# Single changes to a minibinder against SarZ

The target was the HTH-type transcriptional regulator SarZ.

Target sequence: MEFEQLKLSNQLCFPIYAASRLITRTYQPMLDKLGITYPQYLVLMVLWEHDSMPVNTIAKKLILNTNTITPLLKRMEVQGIVKRTRSAEDERKVTVSLTDKGQQLRTQAAEIPEKLVAQLDTDKISVEELIDLREKLNRLIDSMTEQ

Starting binder sequence: QDELERRIREARNQEQAYYVALEVRSEEFADFVRRMRRSGGPDAESKIERAQRLANRFENEVFEAEQSGSGDPEPLFREFEEEMEELQ

Predicted starting complex, target first:
């Protein structure tokens, strides 16, 4: 076949796409037990490190536009996981902070990374290889987001 | 409702359609929770939990579809509406 560069097995994009889908699905049953969604889990990971953060900063860290993250955060507020607070000095500035319920979810979620690794076939990929892959993916992301 | 469905059909691209869907369904969930806490009777919290599971499933499905860049989001929006109506 001509166009070897177009074959799916030669594409960088497909393994990234496939891995993302499979990993998200693997998280699903664990997150269901906590009553949260995968995108909510991403938001929580940011807030567990920083306790509170402006909406637009969360969106930047998660590589989402503000219009996509806002309805997500509003639903999390209704669920009692976060609190959204408008600045008295600048009404356009909304800060998101964790409630007690949102803080308590951290303890329950702490075991998720180990459970994810335990579900992987270690004969096909080692923990060391996963760490190396993460570092390479972070470098790729940095290369694409600083432009 | 019919207005929100029209906004979804009028969206210029899939990302905008997914955003509208998330906005609409987030507002519907919030309204449902307020109604249940105001006048839902002894079953209010159970109904809220069921609505939360439906809203979670919808949010996960929309987020997954948006990541793949494929699929028509309108069937997802309709399915959620039908299931919420059944929940009452």
């Amino acid at each position: 076949m001509e166009f070897e560069q177009l074959k799916l097995s030669n594409q960088l994009c497909f393994p990234i796409y496939a891995a993302s889908r499979l990993i998200t699905r693997t998280y699903q049953p664990m997150l269901d037990k906590l009553g949260i969604t995968y995108p909510q889990y991403l938001v929580l990971m940011v807030l567990w490190e920083h306790d509170s953060m402006p909406v637009n900063t969360i969106a930047k860290k998660l590589i989402l536009n503000t219009n996509t993250i806002t309805p997500l955060l509003k639903r999390m507020e209704v669920q009692g996981i976060v609190k959204r607070t408008r600045s008295a000095e600048d009404e356009r500035k909304v800060t998101v902070s964790l409630t007690d319920k949102g803080q308590q979810l951290r303890t329950q979620a702490a075991e998720i990374p180990e459970k994810l690794v335990a579900q992987l076939d270690t004969d096909k990929i080692s923990v060391e290889e996963l760490i190396d892959l993460r570092e390479k993916l972070n470098r790729l992301i940095d290369s694409m987001t600083e432009q | 409702q019919d207005e929100l469905e029209r906004r979804i059909r009028e969206a210029r691209n899939q990302e905008q359609a997914y955003y509208v869907a998330l906005e609409v369904r987030s507002e519907e969930f919030a309204d449902f929770v307020r109604r249940m806490r105001r006048s839902g009777g002894p079953d209010a919290e159970s109904k809220i939990e069921r609505a939360q599971r439906l809203a979670n499933r919808f949010e996960n499905e929309v987020f997954e579809a948006e990541q793949s860049g494929s699929g028509d989001p309108e069937p997802l929006f309709r399915e959620f509406e039908e299931e919420m109506e059944e929940l009452q």

All structures and binding outcomes here were computed, not measured in the lab.

## 1. S70->P

In silico, the S70->P mutant's affinity declined relative to the template, the best design so far and here the starting binder. Neither residue at this loop position touched the target steadily, though the binder's F29 lost contact with target Q79. Proline restricts the backbone and may have strained the loop, but the contacts gave no clear explanation.

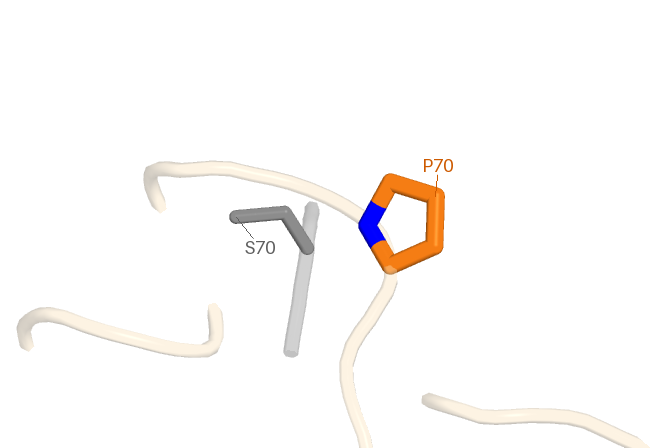
S70->P, with the old binder overlaid on the new pose, the old side chain gray and the new one orange; target residues, blue in close-ups, are too distant to appear. Only one of the repeated predictions is pictured each time, with dashes for its possible hydrogen bonds; some don't hold up in repeat predictions, and the text doesn't count them.

## 2. E5->R

The E5->R mutant was predicted to bind about as well as the template. This helix 1 position made no lasting target contact with either charge. The binder's F29 again let go of target Q79, so that loss alone did not seem costly.

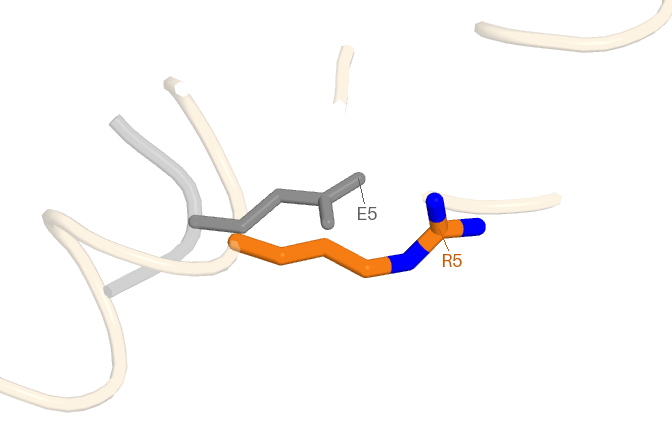
E5->R, with no target residue near enough to draw.

## 3. E23->N

The change E23->N seemed neutral for predicted binding. In helix 1, glutamate had only grazed target P71, and asparagine grazed P71 and K74. Neither engaged the target firmly, which may be why removing the charge mattered little.

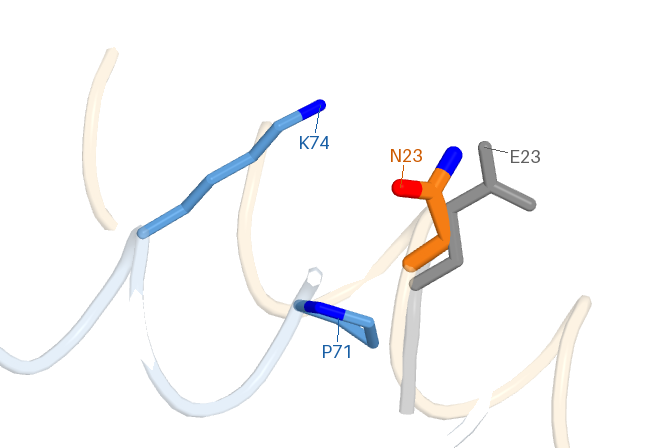
E23->N with target P71 and K74.

## 4. F29->Y

The F29->Y mutant's computed affinity was on par with the template's. Tyrosine rested against target R75, V78 and Q79, just as phenylalanine had. The ring appeared to do the work at this helix 1 site, with no evident benefit from the added hydroxyl.

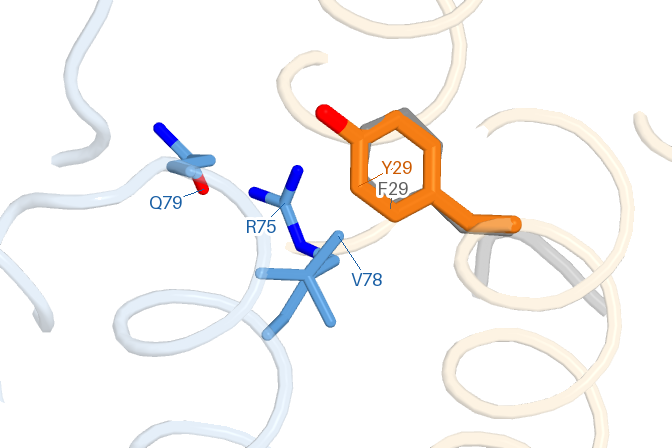
F29->Y with target R75, V78 and Q79.

## 5. E23->F

The E23->F mutant was a worse predicted binder than the template. The ring only brushed target P71 and K74. Nearby, the binder's S26 lost its hydrogen bond to the P71 backbone and gained contact with target R75, while binder F29 and A55 lost target Q79 and R75, respectively. Since asparagine had been tolerated, the bulk probably unsettled neighboring contacts.

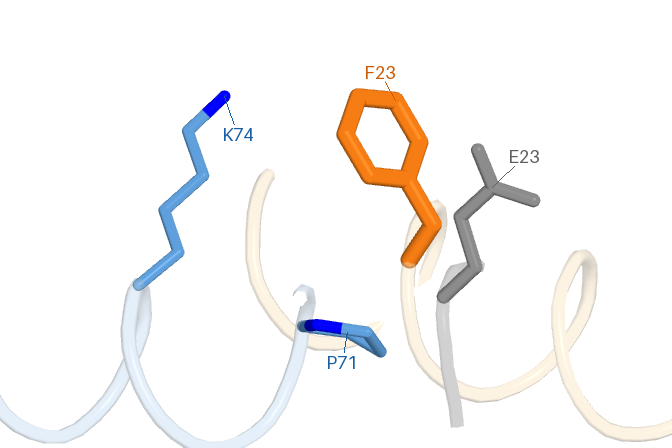
E23->F with target P71 and K74.

## 6. E64->I

The change E64->I appeared to hurt binding in the model. Glutamate in helix 2 had formed a salt bridge with target R25, whereas isoleucine found no steady partner. Losing that charge pair was the likely cost.

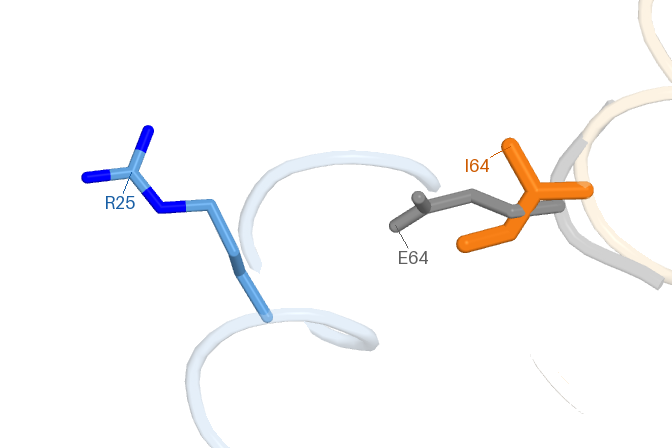
E64->I with target R25.

## 7. N56->D

Predicted affinity for N56->D fell below the template's. Asparagine in helix 2 had hydrogen-bonded to target R75 and the backbone of G35 while lying against T37. Aspartate kept T37 and formed a salt bridge with R75, but the G35 bond disappeared, as did the contact between binder F29 and target Q79. Aspartate lacks the amide that can donate to a backbone carbonyl, and its charge apparently did not compensate.

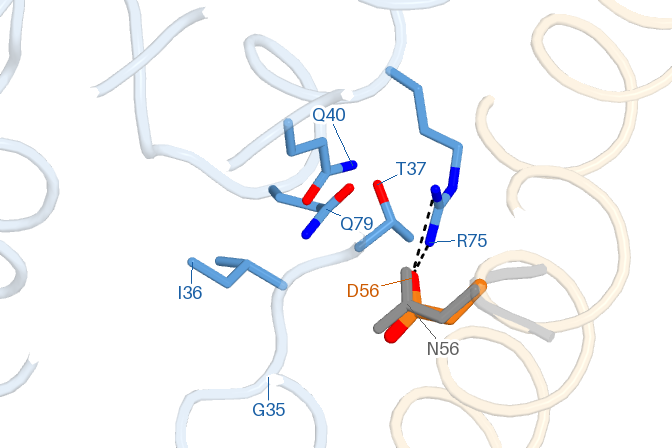
N56->D with target G35, I36, T37, Q40, R75 and Q79.

## 8. E59->T

The E59->T mutant was predicted to be a far worse binder than the template. From helix 2, glutamate had hydrogen-bonded to target T37 and Q40, nestled against T37, P39 and L72, and paired with the charge of R75. With threonine, the complex could not be modelled reliably. A short, neutral side chain presumably could not sustain this network.

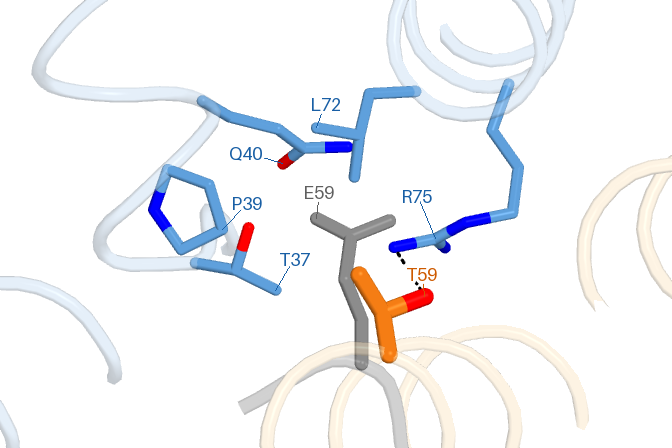
E59->T with target T37, P39, Q40, L72 and R75.

## 9. E15->K

The change E15->K looked neutral for computed binding. Glutamate in helix 1 had hydrogen-bonded to target N65, while lysine held no regular contact, and binder F29 slipped off target Q79. Both interactions therefore seemed dispensable.

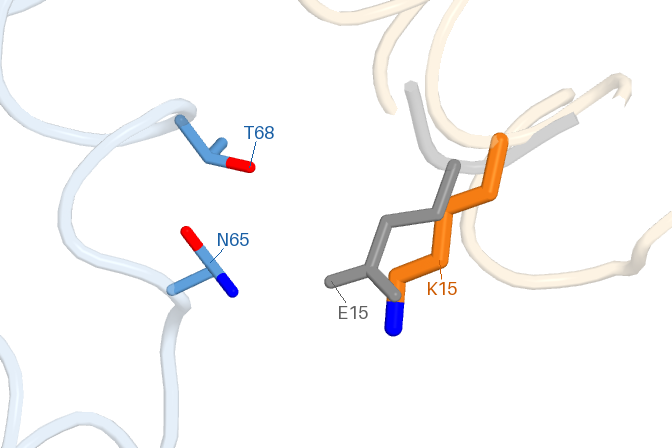
E15->K with target N65 and T68.

## 10. E64->M

In silico, E64->M lowered affinity relative to the template. Methionine reached target T24 but gave up the R25 salt bridge, and binder F29 lost target Q79. Together with the isoleucine result, this suggested that a hydrophobic side chain was a poor substitute for the acid.

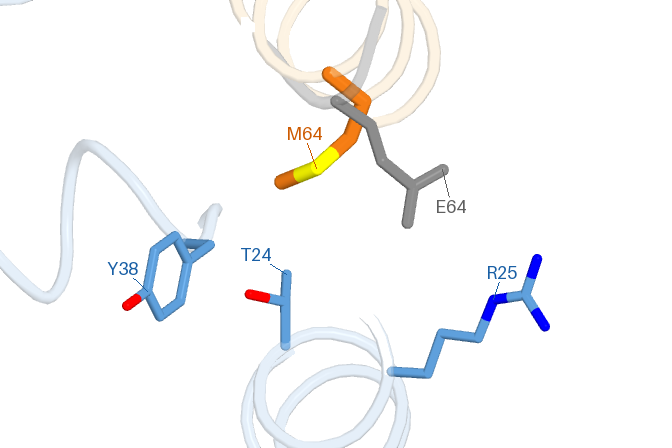
E64->M with target T24, R25 and Y38.

## 11. S26->A

The S26->A mutant was a better predicted binder and became the new template. Serine in helix 1 had touched target P71 and hydrogen-bonded to its backbone, whereas alanine kept only the packing. Binder F29 and Q52 both lost target Q79.

These losses did not explain the gain. Alanine favors helices and has no hydroxyl to strip of water, so it may have suited the nonpolar proline ring better.

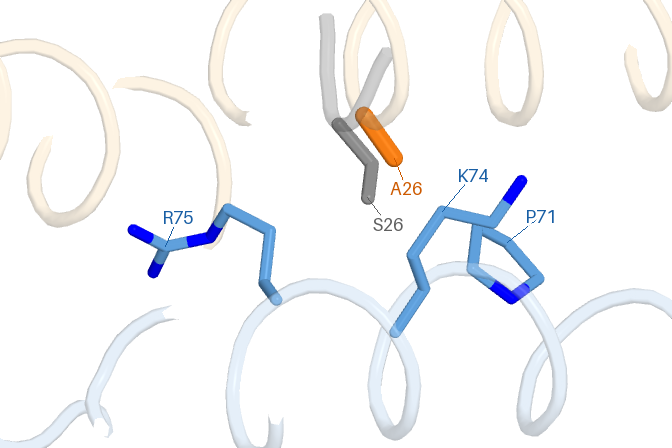
S26->A with target P71, K74 and R75.

## 12. N60->E

Added to the new template, N60->E seemed to weaken predicted binding. Glutamate preserved this helix 2 position's hydrogen bond to target Q28 and its contact with T37, but lost the bond to the Y38 backbone. It also placed a negative charge near target D32. The lost bond and the repulsion probably outweighed new packing between binder E59 and target Q40.

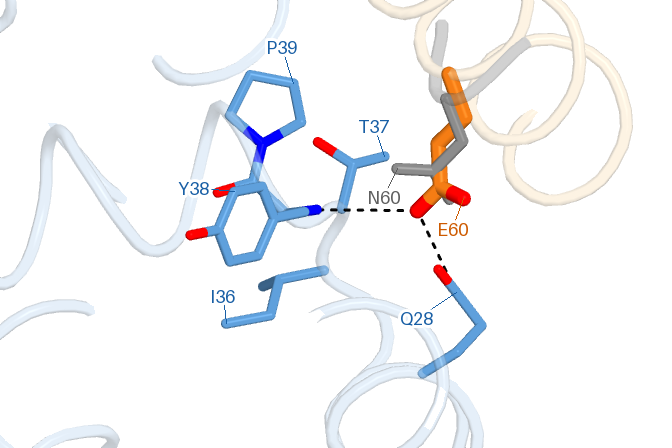
N60->E with target Q28, I36, T37, Y38 and P39.

## 13. F29->S

The F29->S mutant's computed affinity dropped far below the template's. Phenylalanine had covered target R75 and V78, and serine held neither. Binder A26 also lost target P71, and binder V33 lost V78. New contacts from binder Y19 to target N65 and T68, and from binder A30 to V78, did not rescue the mutant. With tyrosine tolerated, the site seemed to need a large ring.

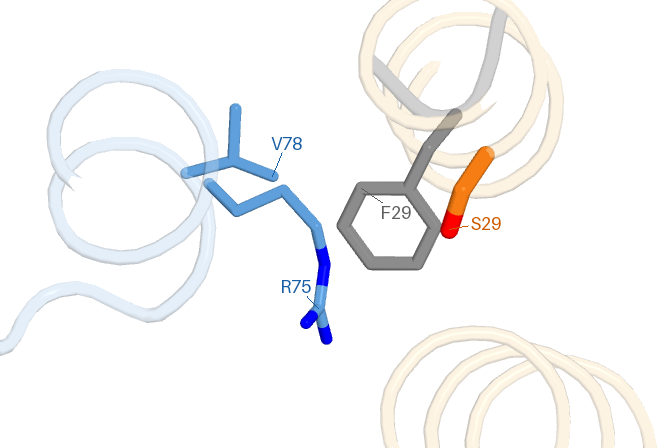
F29->S with target R75 and V78.

## 14. A30->V

The A30->V mutant was predicted to bind better and became the template, retaining S26->A. Alanine in helix 1 had scarcely reached target V78, whereas valine pressed against both V78 and K74. Its extra methyl groups probably filled spare room there.

Elsewhere, binder E23 settled against target K74, binder R37 hydrogen-bonded to the V78 backbone, and binder Q52 regained target Q79. The binder's L22 loosened from target P71.

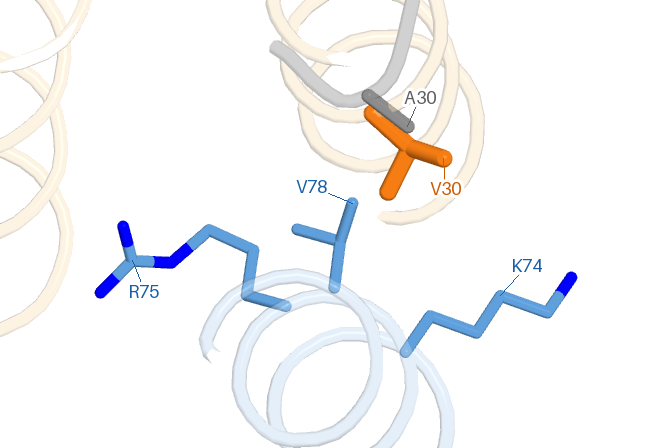
A30->V with target K74, R75 and V78.

## 15. Q52->T

The change Q52->T seemed to leave predicted binding about level, and it was not kept. Glutamine in helix 2 had leaned on target Q79, while the shorter threonine only skimmed R75 and Q79. Binder F29 picked up Q79, perhaps offsetting a small loss.

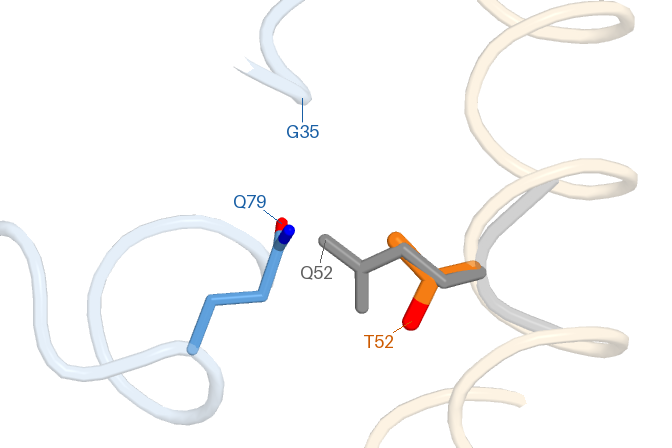
Q52->T with target G35 and Q79.

## 16. L22->F

In silico, L22->F reduced affinity relative to the template. Leucine in helix 1 had lightly touched target N67 and P71, and phenylalanine lay against T68 and P71. Binder Y19 gained a hydrogen bond to target N65, while binder A26 and F29 gained target R75 and Q79, respectively.

However, binder E23 and E27 both lost salt bridges to target K74, and E23 lost its packing there too. The ring may have shifted the helix at their expense.

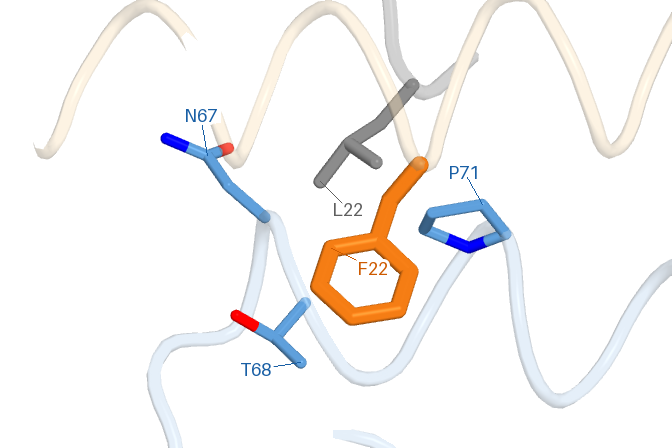
L22->F with target N67, T68 and P71.

## The final design

The best design carried S26->A/A30->V. It had a confidently modelled interface and was predicted to bind far better than the starting binder.

Final binder sequence: QDELERRIREARNQEQAYYVALEVRAEEFVDFVRRMRRSGGPDAESKIERAQRLANRFENEVFEAEQSGSGDPEPLFREFEEEMEELQ

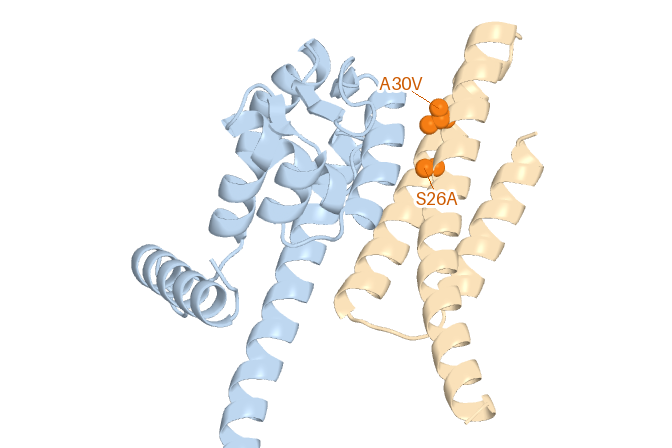
The final complex, with the target pale blue, the binder pale orange and the changed side chains as orange spheres.

## What SarZ wants from a binder

On the binder's helix 2, the predictions favored a polar network around target T37 and R75. Its core was E59, long and acidic, flanked by the neutral amides N56 and N60, which bonded to the target backbone. Binder F63 covered target Y38, P39, L42, L64 and T68, although it was never varied. Glutamate outperformed both hydrophobic replacements at binder position 64, even though its salt bridge was not a steady feature of the final model.

On helix 1, the predictions favored nonpolar side chains of graded size: alanine at 26 against target P71, an aromatic ring at 29 over R75 and V78, and valine at 30 against K74 and V78. Binder E23 and E27 supplied negative charge beside target K74, while binder positions 5, 15 and 52 tolerated the changes tried.

The predictions argued most strongly against shrinking the binder's F29 or E59. They also disfavored acids at binder positions 56 and 60, phenylalanine at 22 or 23, and proline at 70.